The target was YhcF, a GntR-family DNA-binding transcriptional regulator from Bacteroidota.

Target sequence: MLFTSDKAIYLQIKELVMEKILLEEWLPDTKLPSVRDFGAEIEVNPNTVMRAYDILQQDQIIYNKRGVGFFVSPEARALAQQEKKKEFIETELPTFFKTMHLLKMEINEIINLYNDYKS

Starting minibinder: PPTVEELERALLDPEPYTDIQRAYEEQRRRLGPRAAAEVERRADDVFDAINRLWQAVQRRKRRGGDDEDADEDDEEIARLAAAFERAYRRLLQ

Structure prediction before any mutation:
């Protein structure tokens, strides 16, 4: 696993977990890897993984069963999707629209391109 | 200087990570909301530095203690420990 230098490692771990949930690789009420096992897998200190799991728990994306481990929340996919959508709208779309405006692209052109992408 | 095993044991201990978090929270409170982004960036640097040190310790462990690359790994560990100390001091300012 490769981490970038533009964001704290524990935030990148949080994003990785959310991505697995969005892709349905990790399903509701299933157990996450332990912090030790996941840390070994992605080559990160277990305490750094635990920091990411704590944030995910605060955000209600995962929950803890004491003595058992961490589990995907029933609402995890919806919460992760809502967060990623908000981030996309707030950080990526403005730059995209600025470029469209500079290039004098019309919204119907984007609709057609998106429909082509979907097919 | 500490052995690789002593460093690994120290880095697996939650206490240094709890100390960093506590320092972040104190600095966040002390310097107020206008400094919040800077204090957060400094704390992130400390957590990243301790994780880079952990990775270097793990690399050194995998190579063992008896080849020429071990000296280079030990020098890297020393550099990363110093970098962690500098990042931590910056957070405390």
């Amino acid at each position: 696993m490769l981490f970038t230098s533009d964001k704290a490692i524990y935030l990148q771990i949080k994003e990785l977990v959310m991505e697995k949930i969005l892709l349905e690789e990790w399903l509701p009420d299933t157990k996450l890897p332990s912090v030790r096992d996941f840390g070994a897998e992605i080559e990160v200190n277990p305490n750094t993984v635990m920091r990411a799991y704590d944030i995910l728990q605060q955000d209600q994306i995962i929950y803890n069963k004491r003595g058992v481990g961490f589990f995907v929340s029933p609402e995890a996919r919806a919460l992760a999707q809502q967060e990623k959508k908000k981030e996309f709208i707030e950080t990526e779309l403005p730059t995209f629209f600025k470029t469209m405006h500079l290039l004098k692209m019309e919204i119907n052109e984007i609709i057609n391109l998106y429909n082509d992408y979907k097919s | 200087p500490p052995t690789v095993e002593e460093l690994e044991r120290a880095l697996l201990d939650p206490e240094p990570y709890t100390d960093i978090q506590r320092a972040y929270e104190e600095q966040r409170r002390r310097l107020g909301p206008r400094a919040a982004a800077e204090v957060e960036r400094r704390a992130d640097d400390v957590f990243d530095a301790i994780n880079r040190l952990w990775q270097a310790v793990q690399r050194r462990k995998r190579r063992g203690g008896d080849d020429e690359d071990a000296d280079e790994d030990d020098e890297e560990i020393a550099r990363l420990a110093a970098a962690f100390e500098r990042a931590y001091r910056r957070l405390l300012q």

Nothing was measured in the lab; the structures and the effect of each substitution were all computed predictions.

The first round combined F47Y and W54N in the binder's third helix, and predicted affinity went down sharply. Phe47 had rested against the target's Arg51 and Trp54 against its Asn45. The variant could not be placed reliably on the target. Losing the broad indole surface was a plausible cause, but the two substitutions were not separated.

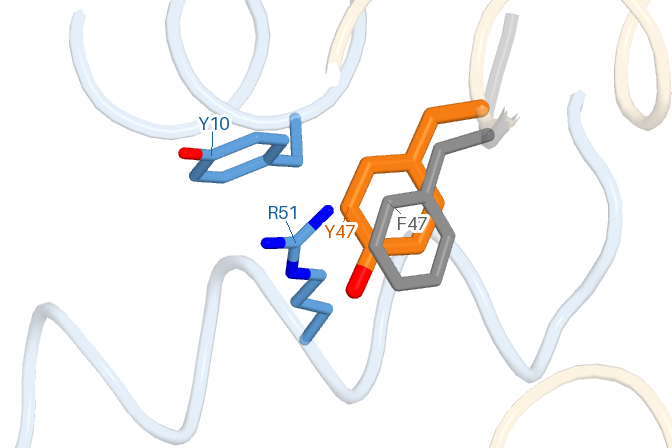
F47Y laid onto the earlier pose, with the old side chain in gray, the new one in orange, and target Tyr10 and Arg51 in blue. Each close-up shows one of several predicted models, with close polar atoms joined by dashes; the description keeps to bonds found in a majority of the models.

Following L11Y, in the first helix, predicted binding was reduced relative to the start. Leu11 had hydrogen bonded through its backbone to the target's Asn45 and Asn47. Tyrosine offers the same backbone groups, so its bulk may have disturbed how they were presented, though the modelled complex was too uncertain to tell.

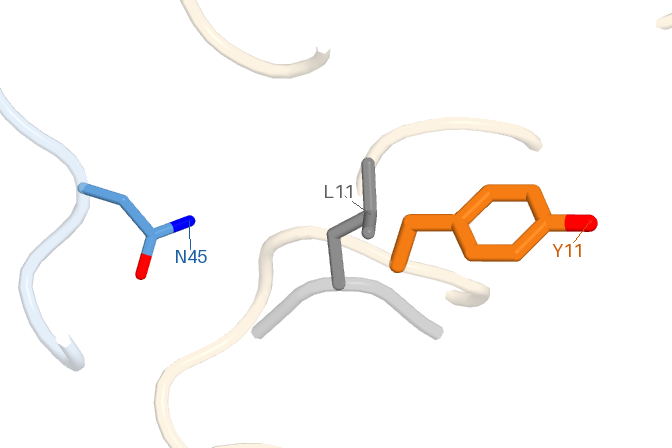
L11Y beside target Asn45.

When D44A was introduced in the third helix, the predicted complex was much tighter. Asp44 had lain against the target's Ala8, whereas alanine only grazed Ala8 and Tyr10. Elsewhere, binder Phe47 gained contact with target Tyr10, and the backbone of binder Asp13 bonded to target Asn47. The benefit probably came from removing a carboxylate that was costly to desolvate beside a largely nonpolar patch. D44A was carried forward.

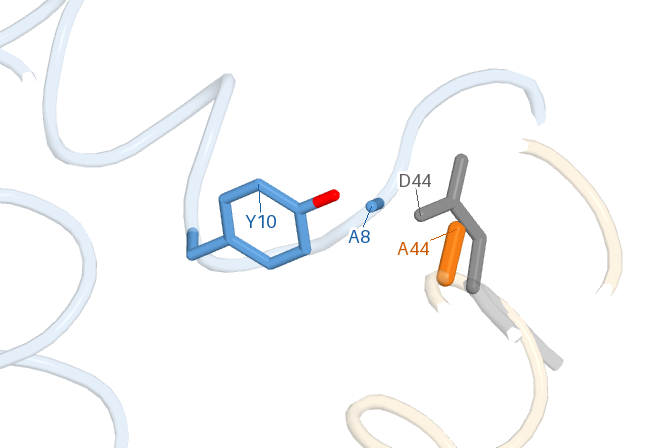
D44A with target Ala8 and Tyr10.

For the variant with L11Y and Y17Q, predicted affinity fell far below that of the best design so far. Tyr17, in the second helix, had hydrogen bonded to the target's Asn45 and leaned on both Asn45 and Asn47. No dependable binding mode emerged. L11Y had already been unfavorable alone, so the missing ring could not take all the blame.

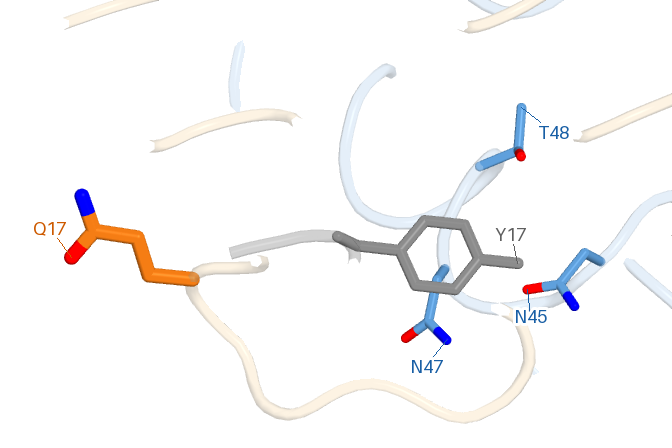
Y17Q laid onto the earlier pose, near target Asn45, Asn47 and Thr48.

Predicted affinity for the L11H and Y17S variant also went down steeply. Again there was no trustworthy pose from which to read contacts. Both positions had engaged the target's Asn45 and Asn47, and changing them together may have left that patch with too little support.

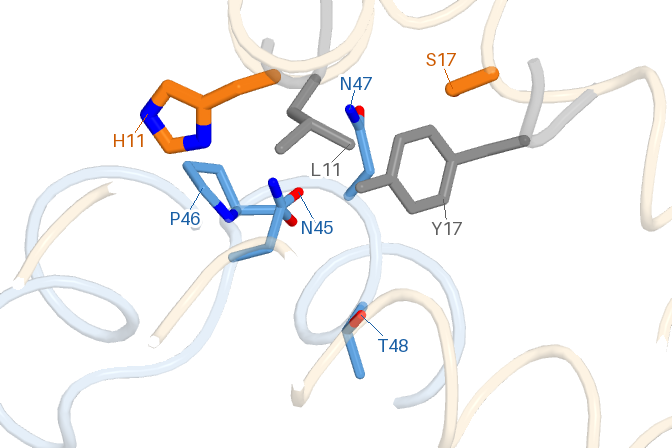
L11H and Y17S laid onto the earlier pose, with target Asn45, Pro46, Asn47 and Thr48.

Following P16L and F47Y, predicted binding was enhanced. Binder Tyr47 kept the ring's contacts with target Tyr10 and Arg51 and extended them to Asn47 and Thr48. Leu16, in the second helix, brushed target Asn47, where proline had made no steady contact. Binder Leu12 and Tyr17 also reached target Arg36 and Asp54, respectively, while Gln21 traded its hydrogen bond to target Arg51 for packing. Either the larger aromatic side chain or a helix freed of proline could have helped, and both substitutions were kept.

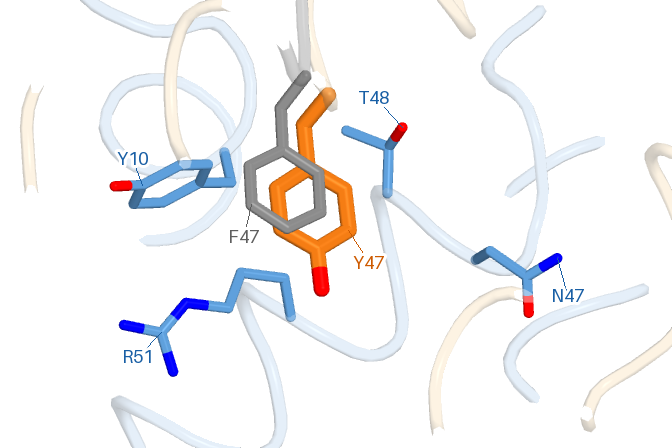
F47Y among target Tyr10, Asn47, Thr48 and Arg51.

When A44D restored the original aspartate, the modelled complex was weaker. Ala44 had by now settled against target Tyr10. Aspartate touched both Ala8 and Tyr10 and even hydrogen bonded to the latter, but binder Tyr47 lost its packing against Tyr10, as did Asp48 against target Ile9. The extra bond apparently did not repay the cost of putting a charge there, and alanine stayed.

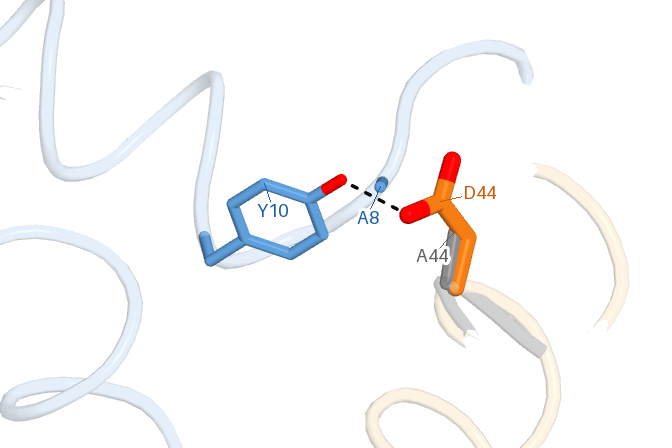
A44D with target Ala8 and Tyr10.

The next round paired A43E and I50M in the third helix, and predicted affinity rose. Ala43 had lacked a steady partner, but Glu43 formed a salt bridge with target Arg51 and both packed against and hydrogen bonded to target Tyr10. Binder Glu40 lost the equivalent polar bonds, so this was partly a handover. Ile50 had touched only target Asn45, whereas the longer, flexible methionine also reached Asn47 and Thr48. Their separate shares were unknown, and both entered the best design so far.

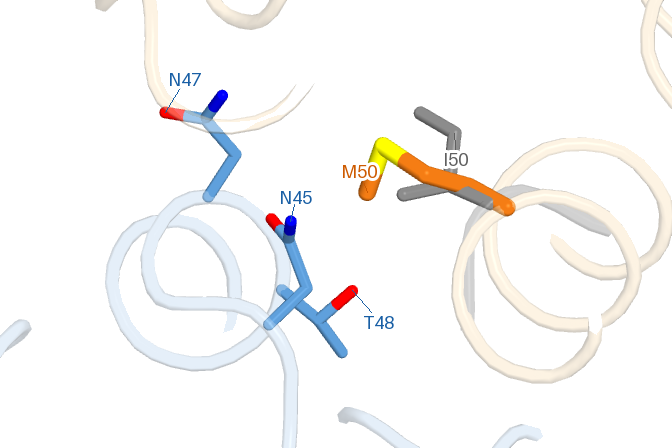
I50M against target Asn45, Asn47 and Thr48.

Predicted affinity for the Q21E and Y47D variant went down. Glu21 lay against target Arg51 as glutamine had, without forming a salt bridge. Asp47 gave up the ring's packing with target Tyr10, Thr48 and Arg51, instead touching Ala8 and Ile9 and bonding to the backbone of Ile9 and Tyr10. Binder Asp48 meanwhile lost its own bond to that backbone, suggesting that the new carboxylate partly displaced an existing one.

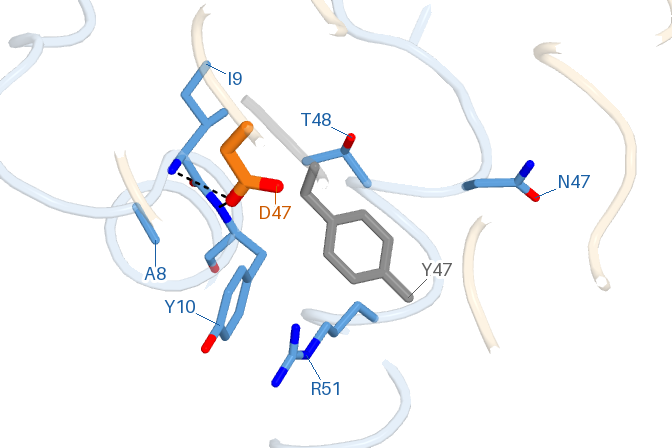
Y47D with target Ala8, Ile9, Tyr10, Asn47, Thr48 and Arg51.

Following Y17I and E43I, computed binding was reduced. In the best design so far, Tyr17 spanned the target's Asn47, Met50 and Arg51 and hydrogen bonded to its Asp54; isoleucine reached only Asn47. Ile43 just skimmed target Tyr10, with neither the hydrogen bond nor the salt bridge of glutamate. Either loss could have accounted for the decline.

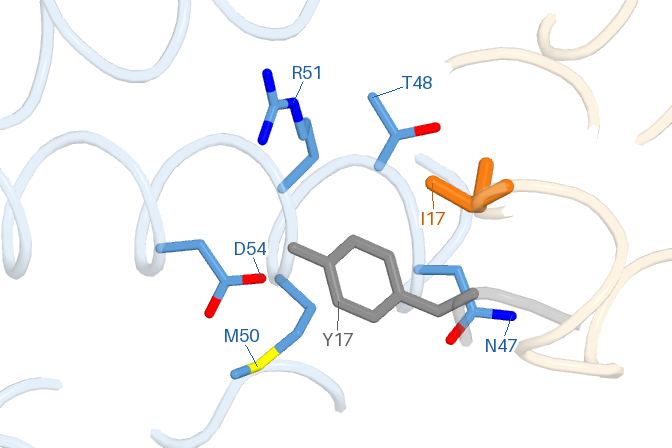
Y17I facing target Asn47, Thr48, Met50, Arg51 and Asp54.

When Y17S was introduced alone, the predicted complex was weaker. Serine still touched target Asn47 but fell short of Met50, Arg51 and Asp54. This isolated a contribution from the tyrosine side chain, without distinguishing its ring from its hydroxyl.

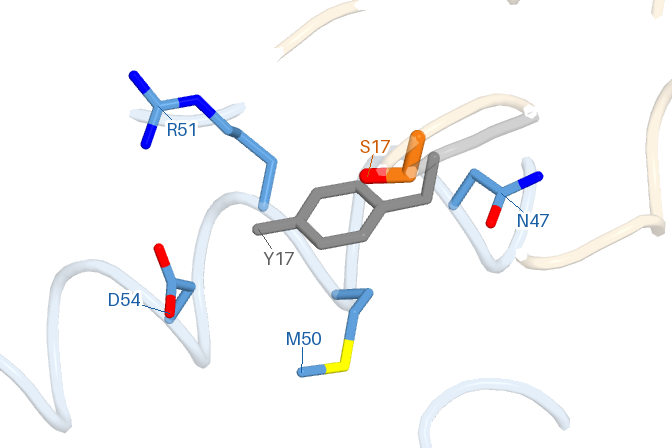
Y17S with target Asn47, Met50, Arg51 and Asp54.

For the L16Q and Y17W variant, expected affinity fell relative to the best design so far. Position 16 remained in only glancing contact with target Asn47, and Trp17 covered the same four target residues as tyrosine, without the hydrogen bond. Binder Gln21 lost its packing with target Arg51, and binder Glu43 with target Tyr10. The larger indole may have nudged the interface apart, although an effect of Gln16 could not be excluded.

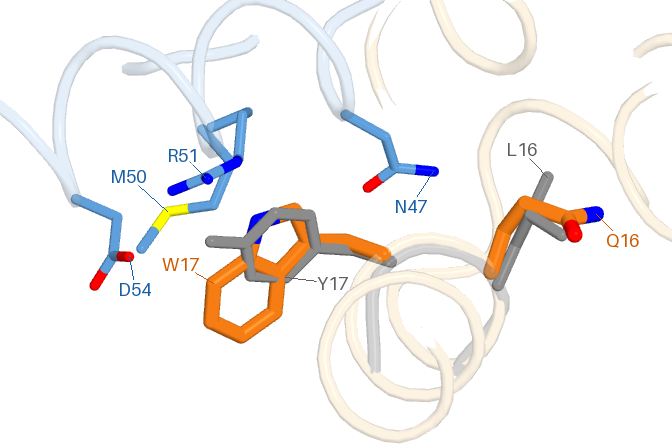
Y17W and L16Q near target Asn47, Met50, Arg51 and Asp54.

Predicted affinity for the L11N variant went down sharply. Both backbone bonds to target Asn45 and Asn47 survived, and small packing gains and losses elsewhere did not explain so large a drop. Leucine may have helped hold the binder's own helices together, a job poorly suited to a polar amide.

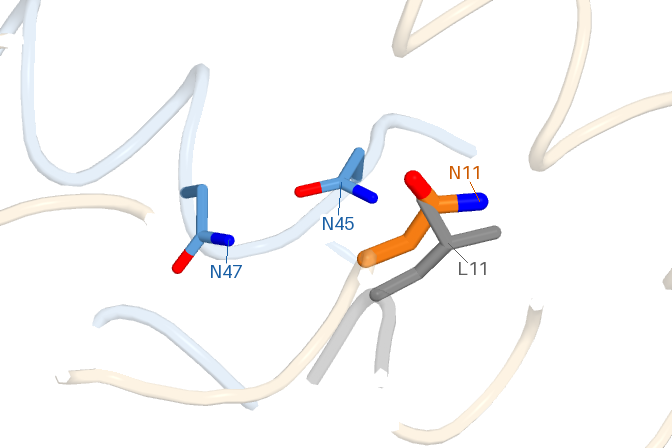
L11N beside target Asn45 and Asn47.

Following Y47F and N51D, predicted binding was essentially unaltered. Phe47 retained the contacts with target Tyr10, Thr48 and Arg51. Asp51, like asparagine, touched target Ile9 and bonded to the backbone of Asn45, but it exchanged contact with Val44 for packing and a hydrogen bond with Thr48. Both substitutions seemed tolerated, unless their effects cancelled, and neither was kept.

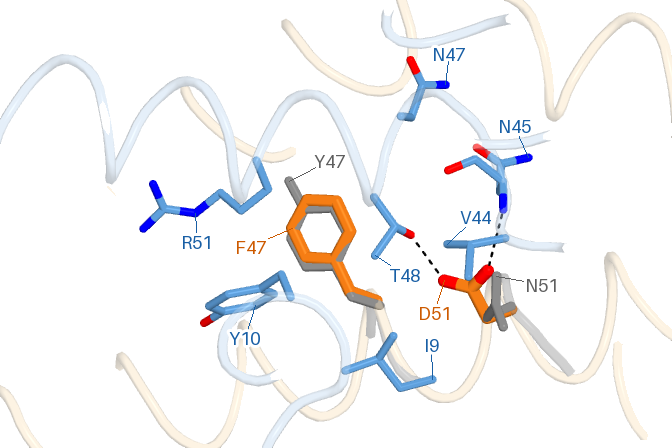
Y47F and N51D with target Ile9, Tyr10, Val44, Asn45, Asn47, Thr48 and Arg51.

When Y17F was introduced, the predicted complex was about as tight as before. Phenylalanine lay across target Asn47, Met50, Arg51 and Asp54, losing only the hydrogen bond. Set beside the serine result, this suggested that the ring did the work and the hydroxyl added little. Tyr17 was retained.

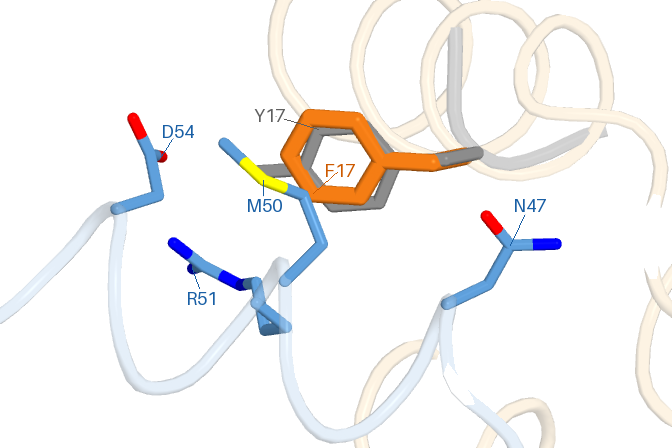
Y17F against target Asn47, Met50, Arg51 and Asp54.

For the L11P and Q55K variant, predicted affinity fell steeply. Pro11 made no steady target contact, so the bonds to Asn45 and Asn47 were gone, perhaps because proline distorted the first helix. In the third helix, Gln55 had bonded to the backbone of target Glu43, which lysine merely brushed despite its complementary charge. The damage could not be divided between the two.

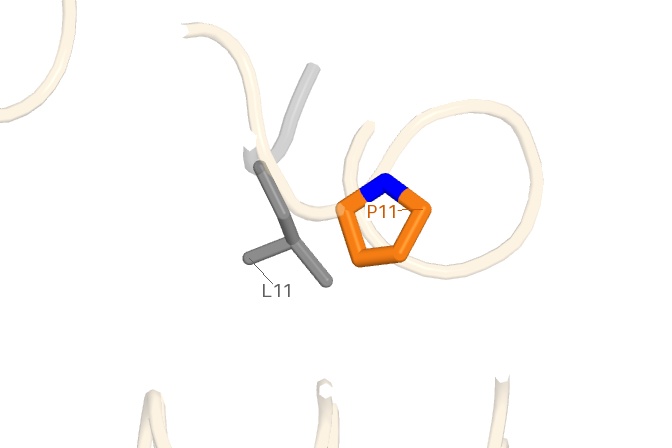
L11P with the old binder laid onto the new pose and no target residue close enough to draw.

The best design overall carried P16L, A43E, D44A, F47Y and I50M. It had a confidently modelled interface and was predicted to bind far better than the start.

Final sequence: PPTVEELERALLDPELYTDIQRAYEEQRRRLGPRAAAEVERREADVYDAMNRLWQAVQRRKRRGGDDEDADEDDEEIARLAAAFERAYRRLLQ

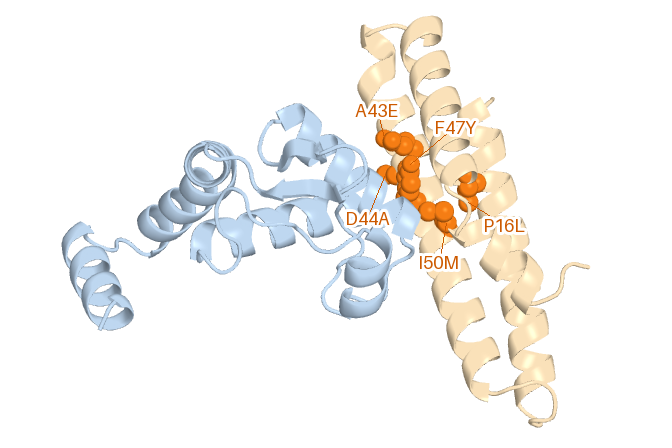
The final complex, with the target in pale blue, the binder in pale orange, and side chains that differ from the start as orange spheres.

The predictions favored a binder that laid aromatic rings at positions 17 and 47 against the target helix bearing Asn47 and Arg51, with tyrosine or phenylalanine serving at either. They favored a small, uncharged alanine at 44, beside target Ala8 and Tyr10, and leucine at 11, whose backbone bonded to target Asn45 and Asn47. Glutamate at 43, bridging target Tyr10 and Arg51, and a flexible methionine at 50 were favored as a pair, as was Leu16 with Tyr47. The binder's polar Asp48, Asn51 and Gln55 bonded to target backbone, while Leu12 and Trp54 packed around target Pro46, though none of these was tested alone.

The clearest things to avoid were replacing Leu11, removing the ring at 17 and putting aspartate at 44. Aspartate at 47, tryptophan at 17 and asparagine at 54 were also disfavored, but only in paired substitutions. An added hydrogen bond was not enough when it came at the expense of aromatic packing.